User: A glutamate on a helix of my target, S-adenosylmethionine decarboxylase from Ktedonobacteria, sits in the site where a nanobody is modelled to bind. What surrounds it?

Target: MTTPPVGLHILSELYDCERVGKIDKQTLSEKVAQLVRENQLTQIGALYHEFEGGGITAVIPLAESHIALHTWPELAYVTLEVYVCNYTRDNSNAARNVHQAIAELFAPGRMQTHELTR

Starting nanobody: EVKLVESGGGLVQPGGSLRLSCAASGFTVGKNFMGWYRQTPGKQRDLVADIIFNLLPFYGDSVKGRFTISRDNTKNTVYLQMNSLKPEDTAVYYCARSALVGGRRVKYWGQGTQVTVSS

Predicted starting complex, target first:
């Protein structure tokens, strides 16, 4: 009788992120955690790794699924994804709001976004 | 209708201070990506400072430590406090709301206010 929950997975490519190299790992971690909390999502962990050259990989598990991002300062480029599960409530607006707010941390000149229902 | 009105420009001596104000209507400044830009004749508008929602403000290198961006949500107004002014700060200063529309960066500008730093 019970079907698997369906969620919203937002994937984006952020271009012309000229300030991406000026955002350190600690600042990014603090702002992402704040945005998740402000949108009523529950963060259950985080891994932030900064590479030589300043690129960051982050994976942030949520009770509702996850956030992941990767930065390439040398290309002024960021990939971002936000995935939420709609099991107990509709988290789609929270996912879109968190995605938009995290993307703006990098001040992209252009962004390509793909939404999947899965 | 989105509307931005700058004020507070004028003539000031080197080393002096000015505070610019940007009164906004049609949207809430505290929920938006707001900034100050400046332009000298023949050049593009350069970022002076911006602030994204309630997040960290960002400053152009030439104004770090001298200028402060802030906002007052009760007055729906963004400010630029400019201290230790130099002749090279002379420009028209524009308030802007920045948004991604259809995935592209779009800025909505005020009319500008002249700042002149001269002996």
């Amino acid at each position: 009788m019970t079907t698997p929950p369906v969620g919203l997975h937002i994937l984006s490519e952020l271009y012309d992120c000229e300030r991406v190299g000026k955002i350190d790992k600690q600042t990014l971690s603090e702002k992402v955690a704040q945005l998740v909390r402000e949108n009523q999502l529950t963060q259950i962990g985080a891994l932030y790794h900064e590479f030589e050259g300043g690129g960051i990989t982050a994976v942030i598990p949520l009770a509702e699924s996850h956030i992941a991002l990767h930065t390439w300062p040398e290309l002024a480029y960021v990939t971002l994804e936000v995935y939420v599960c709609n099991y107990t409530r509709d988290n789609s607006n929270a996912a879109r709001n968190v995605h938009q707010a995290i993307a703006e941390l990098f001040a992209p000149g252009r962004m390509q976004t793909h939404e999947l229902t899965r | 209708e989105v509307k931005l009105v700058e004020s507070g420009g004028g003539l000031v001596q080197p080393g002096g201070s000015l505070r610019l104000s940007c009164a906004a209507s049609g949207f809430t400044v505290g929920k938006n990506f707001m900034g100050w830009y400046r332009q000298t004749p023949g050049k593009q508008r350069d970022l002076v400072a911006d602030i994204i929602f309630n997040l960290l403000p960002f400053y152009g290198d030439s104004v770090k430590g001298r200028f402060t961006i802030s906002r007052d949500n009760t007055k729906n107004t963004v400010y630029l406090q400019m201290n230790s002014l130099k002749p090279e700060d002379t420009a028209v200063y524009y308030c802007a709301r920045s948004a991604l529309v259809g995935g592209r960066r779009v800025k909505y500008w005020g009319q500008g206010t002249q700042v002149t730093v001269s002996s």

Expert: The structures and outcomes here are a model's predictions, plausible but untested by experiment. Numbering is sequential along each chain, without an antibody scheme.

The glutamate is target E104. Binder I52 rests against it, and binder R105 forms a salt bridge with it. The binder's CDR2 loop covers neighbouring helices and pairs its D50 with target R19, while CDR3 follows the target strand from G109 to M111.

User: Call the best design so far the parent, and apply each substitution to that binder. Assess whether I52V damages binding.

Expert: It doesn't; predicted binding improves. Valine lies against target E104 just as isoleucine does, so the contacts don't explain the gain, though a side chain one carbon smaller may fit more easily. I52V enters the parent.

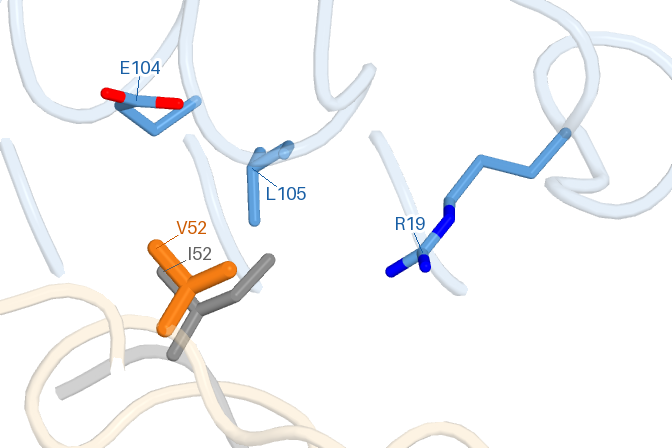
I52V, with the old side chain gray, the new one orange, and target R19, E104 and L105 blue. Here and below, any dashes link polar atoms that lie close in one sampled model; the discussion ignores those that don't recur across predictions.

User: Would L100T+R105Q help or hurt the interaction?

Expert: Hurt, badly, in the prediction. In the parent's CDR3, L100 covers target M111, while R105 pairs with target E104 and hydrogen-bonds to the backbone at P108 and G109. The new design has no reliable placement. Losing hydrophobic surface, positive charge or both could be responsible.

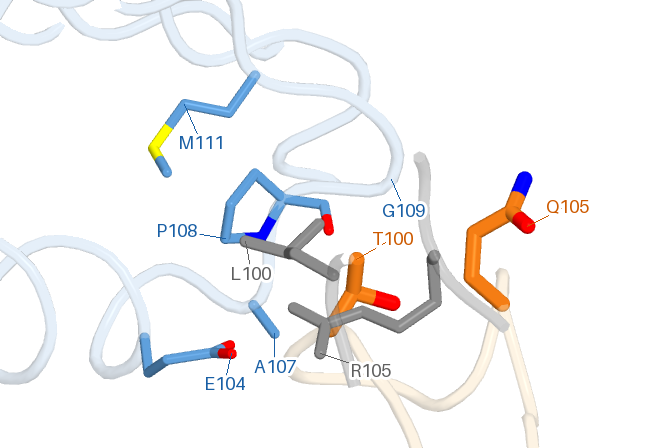
L100T+R105Q laid onto the parent's pose, by target E104, G109 and M111.

User: Does V52K+F53M loosen the binder's hold?

Expert: Yes, the expected hold is far weaker. The parent's V52 and F53 sit against target E104 and A101, but the model cannot settle this design on the site. Lysine near glutamate sounds attractive, yet it may be too long here, and methionine gives up a rigid ring.

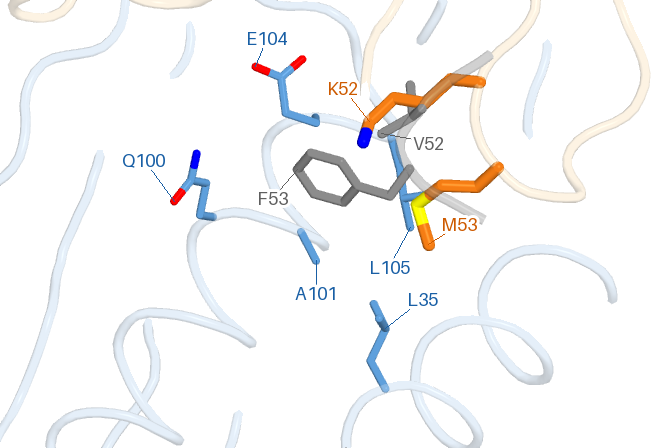
V52K+F53M beside target A101, E104 and L105.

User: Does F33I+D50Y reduce binding?

Expert: Yes, computed binding drops sharply. In CDR1, I33 keeps phenylalanine's contact with target A107 and adds E104. Binder Y50, however, only grazes target R19, where aspartate makes a salt bridge. The missing charge pair is a plausible cause, although either substitution could contribute.

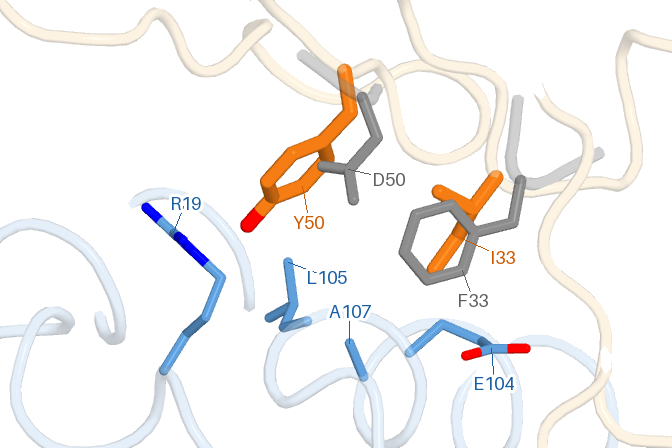
F33I+D50Y with target R19, E104 and A107.

User: Assess whether D50E+F58T damages binding.

Expert: It does; predicted binding suffers severely. The parent's D50 pairs with target R19, and its F58 lies against target R19 and K22. No dependable arrangement emerges for the new design. Glutamate keeps the charge but may carry it too far out, while threonine offers much less surface than a ring.

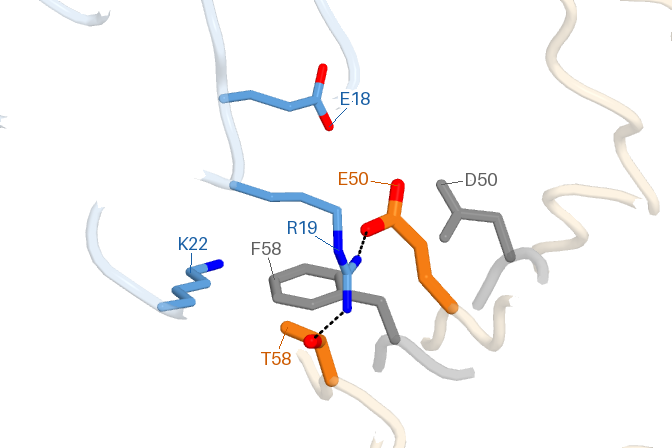
D50E+F58T near target E18, R19 and K22.

User: Would L56A help or hurt?

Expert: Hurt, by a large computed margin. This CDR2 leucine only brushes target T27 and K31, and alanine makes no lasting contact. Such light contacts don't account for so large a loss.

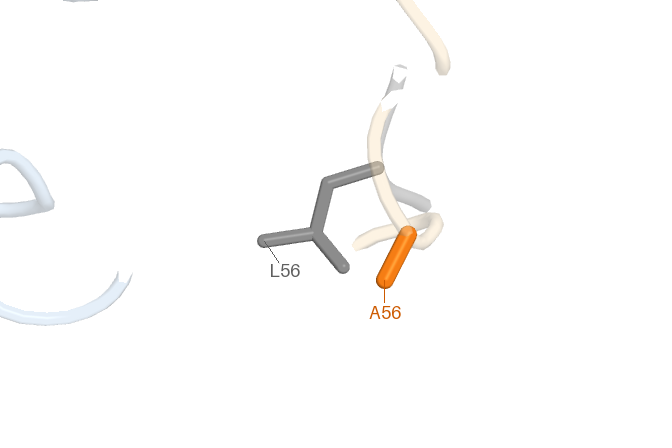
L56A with the parent laid onto the new pose and no target residue close enough to draw.

User: Does D50S weaken the hold on the target?

Expert: Yes, the predicted hold is greatly reduced. Neutral serine cannot replace the salt bridge to target R19, and the binder's position becomes uncertain. Because this substitution comes alone, it shows that the model depends on the aspartate, probably for that charge pair.

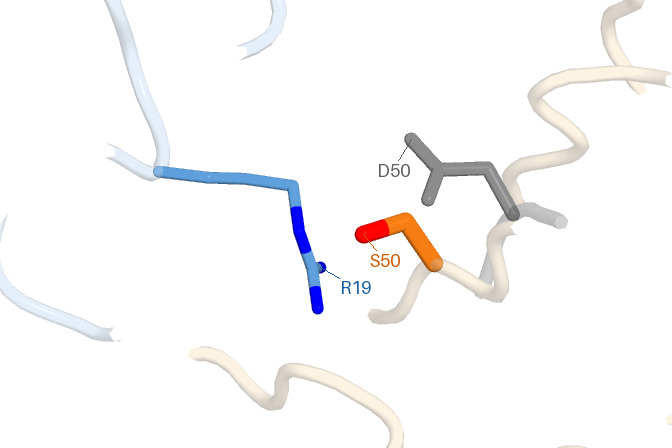
D50S beside target R19.

User: Does L100V+R105K reduce binding?

Expert: Yes, modelled binding falls steeply, and no trustworthy complex forms. Both substitutions preserve chemical class, but valine may fall short of target M111, and lysine lacks the broad, forked tip that may let arginine engage target E104 and the P108 backbone together. Their effects cannot be separated here.

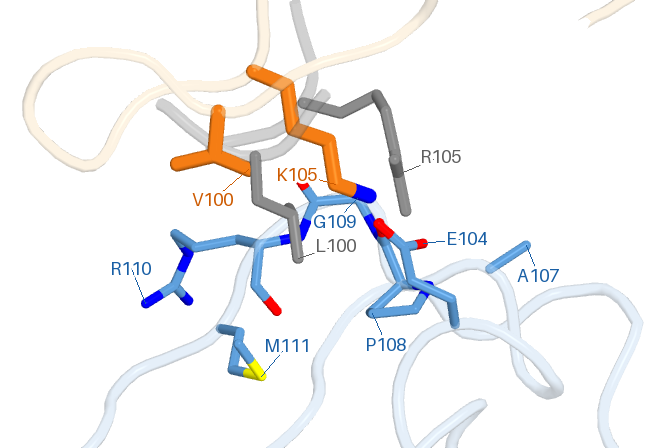
L100V+R105K laid onto the parent's pose, by target E104, P108 and M111.

User: Assess whether L56T+F58M damages binding.

Expert: It does; expected binding is far poorer. Binder T56 skims target K31 but no longer T27, and binder M58 keeps target R19 but loses K22. Binder V52 also comes off target E104, suggesting that the disturbance spreads along CDR2.

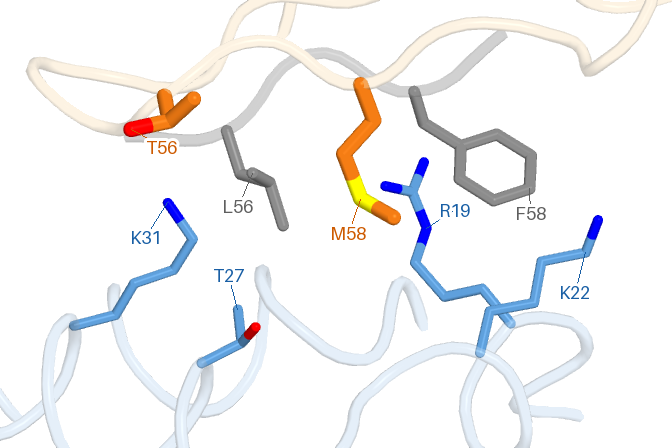
L56T+F58M with target R19, K22, T27 and K31.

User: Would F33V+L56A help or hurt?

Expert: Help, according to the prediction. Binder position 33 moves from target A107 to E104, and A56 just brushes target K31. Binder F53 gains contact with target Q100, and binder F58 with target L105. Since L56A alone does badly on the same parent, F33V makes the difference, perhaps by leaving CDR2 room to settle. Both substitutions join I52V in the parent.

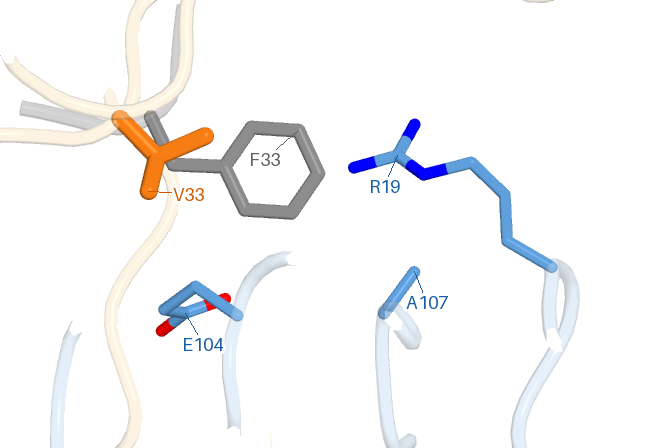
F33V beside target R19, E104 and A107.

User: Does V33I+G103S loosen the hold?

Expert: Yes, the computed hold is much weaker. In the parent, V33 touches target E104 and G103 makes a backbone hydrogen bond with target M111, whereas this design cannot be placed with confidence. Isoleucine may crowd the interface, or serine may resist a CDR3 bend that glycine allows.

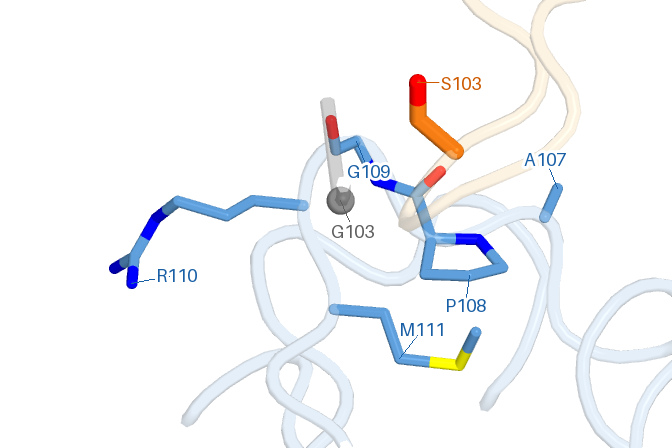
G103S laid onto the parent's pose, by target G109, R110 and M111.

User: Does L100T+R104K reduce binding?

Expert: Yes, predicted binding is greatly reduced. Binder T100 retains the contact with target M111 and even adds a hydrogen bond to target E104. But binder K104 hardly reaches target R110, which the parent's arginine lies against despite their like charges. Binder R105 also loses its bond to target P108. New contacts, including a backbone bond from binder A56 to target K31, apparently cannot offset the altered CDR3 fit.

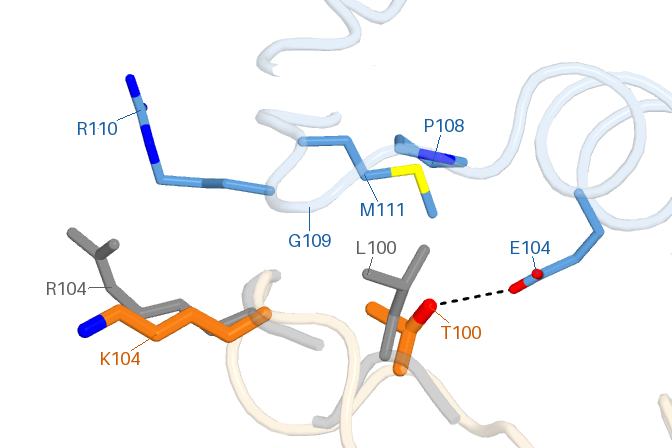
L100T+R104K with target E104, R110 and M111.

User: Assess whether A56L+K107Y damages binding.

Expert: It doesn't; modelled binding is about the same. The restored leucine reaches target T27, K31 and L105, while binder position 107 makes no consistent contact either way. Binder L55 and F58 gain contacts with target K31 and K22, but binder F53 leaves target E104 and F58 leaves target L105. Gains and losses may cancel, and the parent keeps A56 and K107.

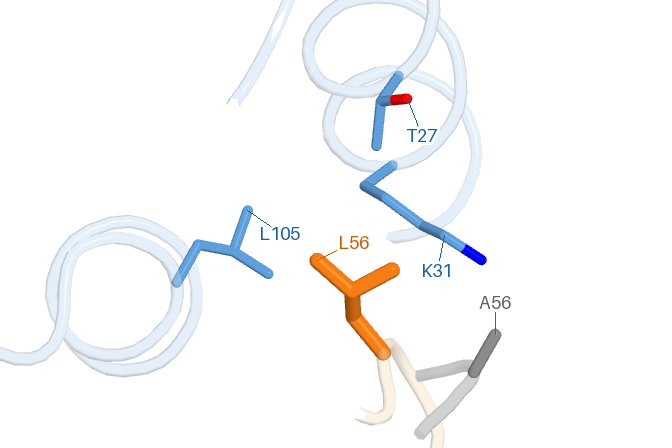
A56L beside target T27, K31 and L105.

User: Would F53M+F58L help or hurt?

Expert: Hurt, and the predicted loss is large. Binder F53 spans target Q100, A101 and E104, whereas methionine meets only L105. Binder F58 covers target R19, K31 and L105, whereas leucine merely grazes R19 and K22. Binder V33 and L55 lose contacts too. Hydrophobicity alone seems insufficient, so at least one ring probably matters for its shape.

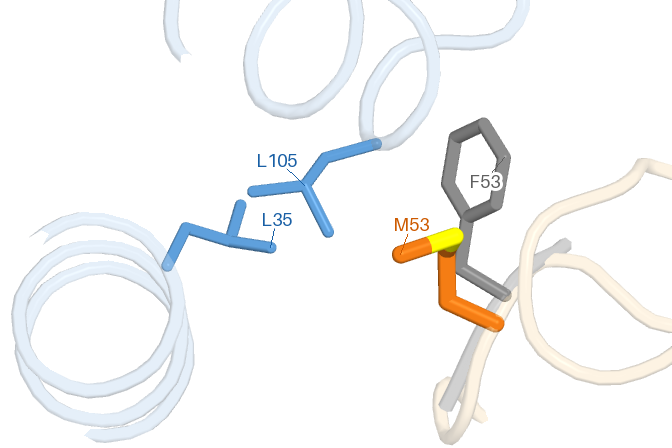
F53M near target L35 and L105, with the parent laid onto the new pose.

User: Does F53Y+P57A weaken the hold?

Expert: No, the predicted hold becomes firmer. Tyrosine keeps a ring against target A101 and E104 and adds a hydrogen bond to Q100, suiting a partly polar helix surface. Binder L55 gains packing against target K31 and A101, plus a backbone bond to K31. Binder position 57 stays clear of the target, but removing proline could relax the loop, so neither substitution earns sole credit. Both enter the parent.

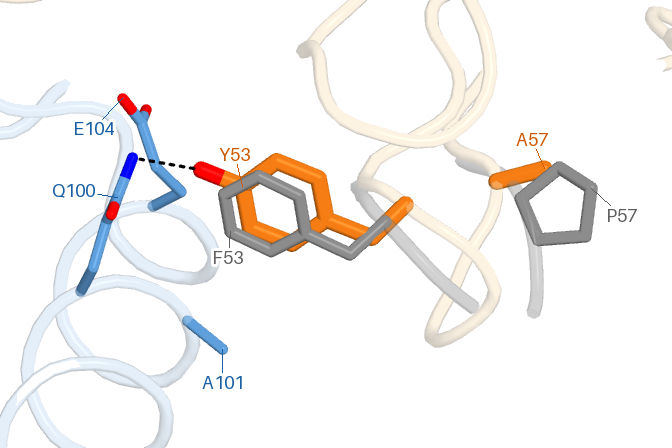
F53Y+P57A with target Q100, A101 and E104.

User: Does R104P+R105A reduce binding?

Expert: Yes, computed binding is far weaker. Binder A105 keeps the backbone bond to target G109 but loses the E104 salt bridge and the bond to P108. Binder P104 scarcely meets target R110, and Y53 loses its bond to target Q100. Backbone pairing appears insufficient, even with a salt bridge gained between binder D61 and target K22.

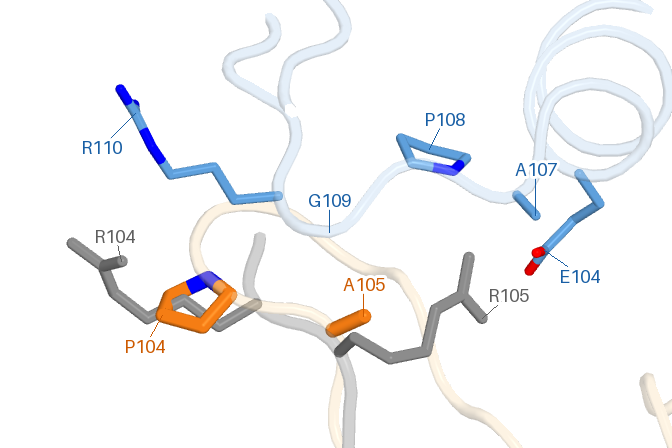
R104P+R105A by target E104, P108, G109 and R110.

User: Assess whether A56D+F58Y damages binding.

Expert: It does; expected binding suffers. Like alanine, binder D56 only skims target K31 and L105, forming no salt bridge. Binder Y58 keeps target R19 but loses L105. The bond from binder Y53 to target Q100 also goes, as does binder L55's packing against target K31. Added polarity may sit poorly beside the target's leucine.

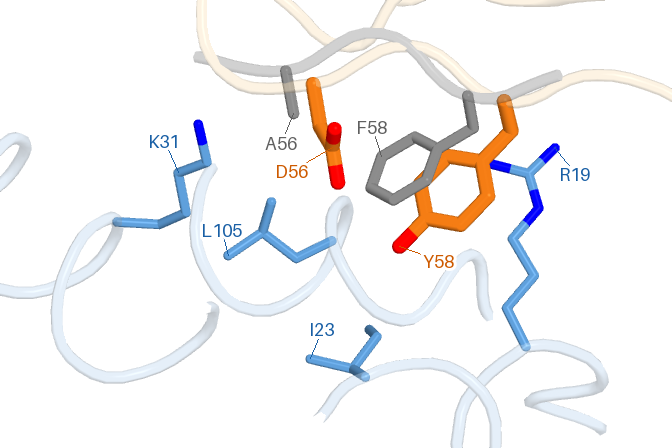
A56D+F58Y near target R19, K31 and L105.

User: Would V52H+F58R help or hurt?

Expert: Hurt, heavily, in the model. Binder H52 trades packing against target E104 for a bond to its backbone and contact with L105, while binder R58 hardly meets target R19. The whole binder shifts, gaining some CDR2 contacts but breaking its D50 salt bridge and Y53 hydrogen bond. Histidine's bulk or repulsion between the arginines could drive the move.

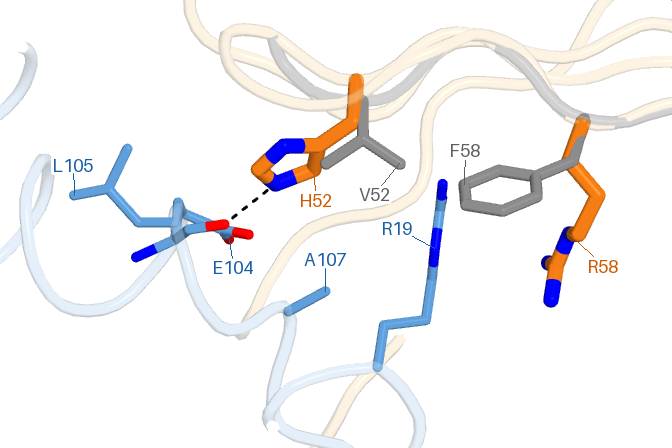
V52H+F58R by target R19, E104 and L105, with the parent laid onto the new pose.

User: Does D50S+R105H loosen the hold?

Expert: Yes, the predicted hold is far weaker, with no reliable placement. The design replaces the salt-bridge partners of both target R19 and target E104. D50S is already very damaging alone in an earlier parent, so this says little about histidine itself.

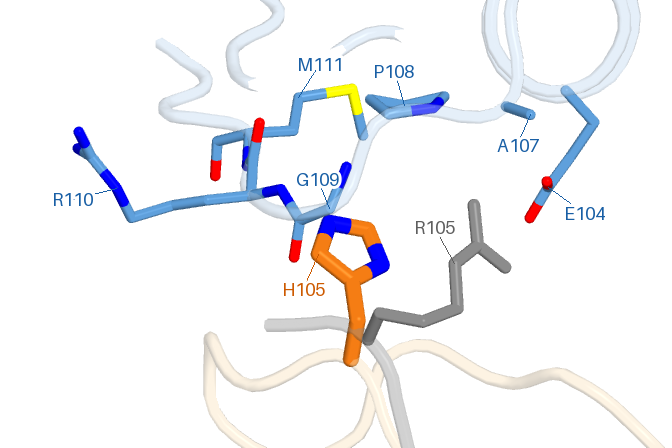
R105H laid onto the parent's pose, by target E104, P108 and G109.

User: Which design comes out best overall?

Expert: The one carrying F33V+I52V+F53Y+L56A+P57A. Its predicted binding is far better than the starting nanobody's, and its interface is modelled with confidence.

Final nanobody: EVKLVESGGGLVQPGGSLRLSCAASGFTVGKNVMGWYRQTPGKQRDLVADIVYNLAAFYGDSVKGRFTISRDNTKNTVYLQMNSLKPEDTAVYYCARSALVGGRRVKYWGQGTQVTVSS

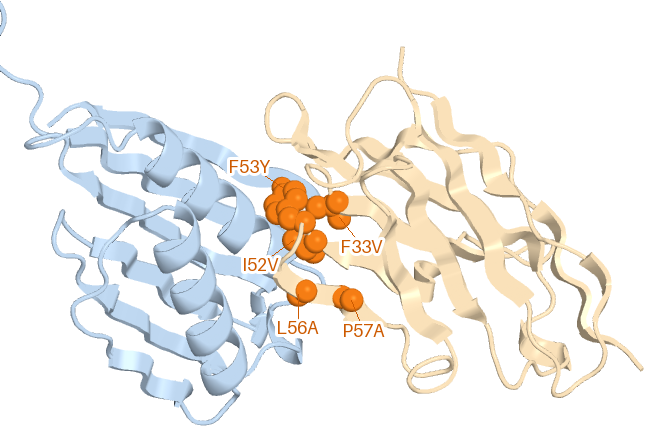
The whole final complex, with the target pale blue, the binder pale orange and the side chains that differ from the start as orange spheres.

User: What does this target want from a binder?

Expert: The predictions favor two charged anchors: binder D50 against target R19, and binder R105 against target E104 and the nearby backbone. The evidence is more direct for D50, since R105 only changes alongside other residues.

They also favor compact valines at binder positions 33 and 52, both against target E104. Over the helices, they prefer a ring that can hydrogen-bond at 53 and phenylalanine at 58, spanning target R19 and L105. Binder N54 bonds to target Q34 and E38, and binder L55 nestles among target K31, L35, A101 and L105, though neither is varied. In CDR3, the favored arrangement keeps L100 and G103 against target M111, and R104 alongside target R110.

The predictions argue against removing either anchor, putting bulky or charged residues at 52, or giving up the rings, although most of that evidence comes from paired substitutions. Even conservative pairs in CDR3 fare badly. Binder position 56 depends on its context, with alanine very costly alongside F33 but acceptable alongside V33.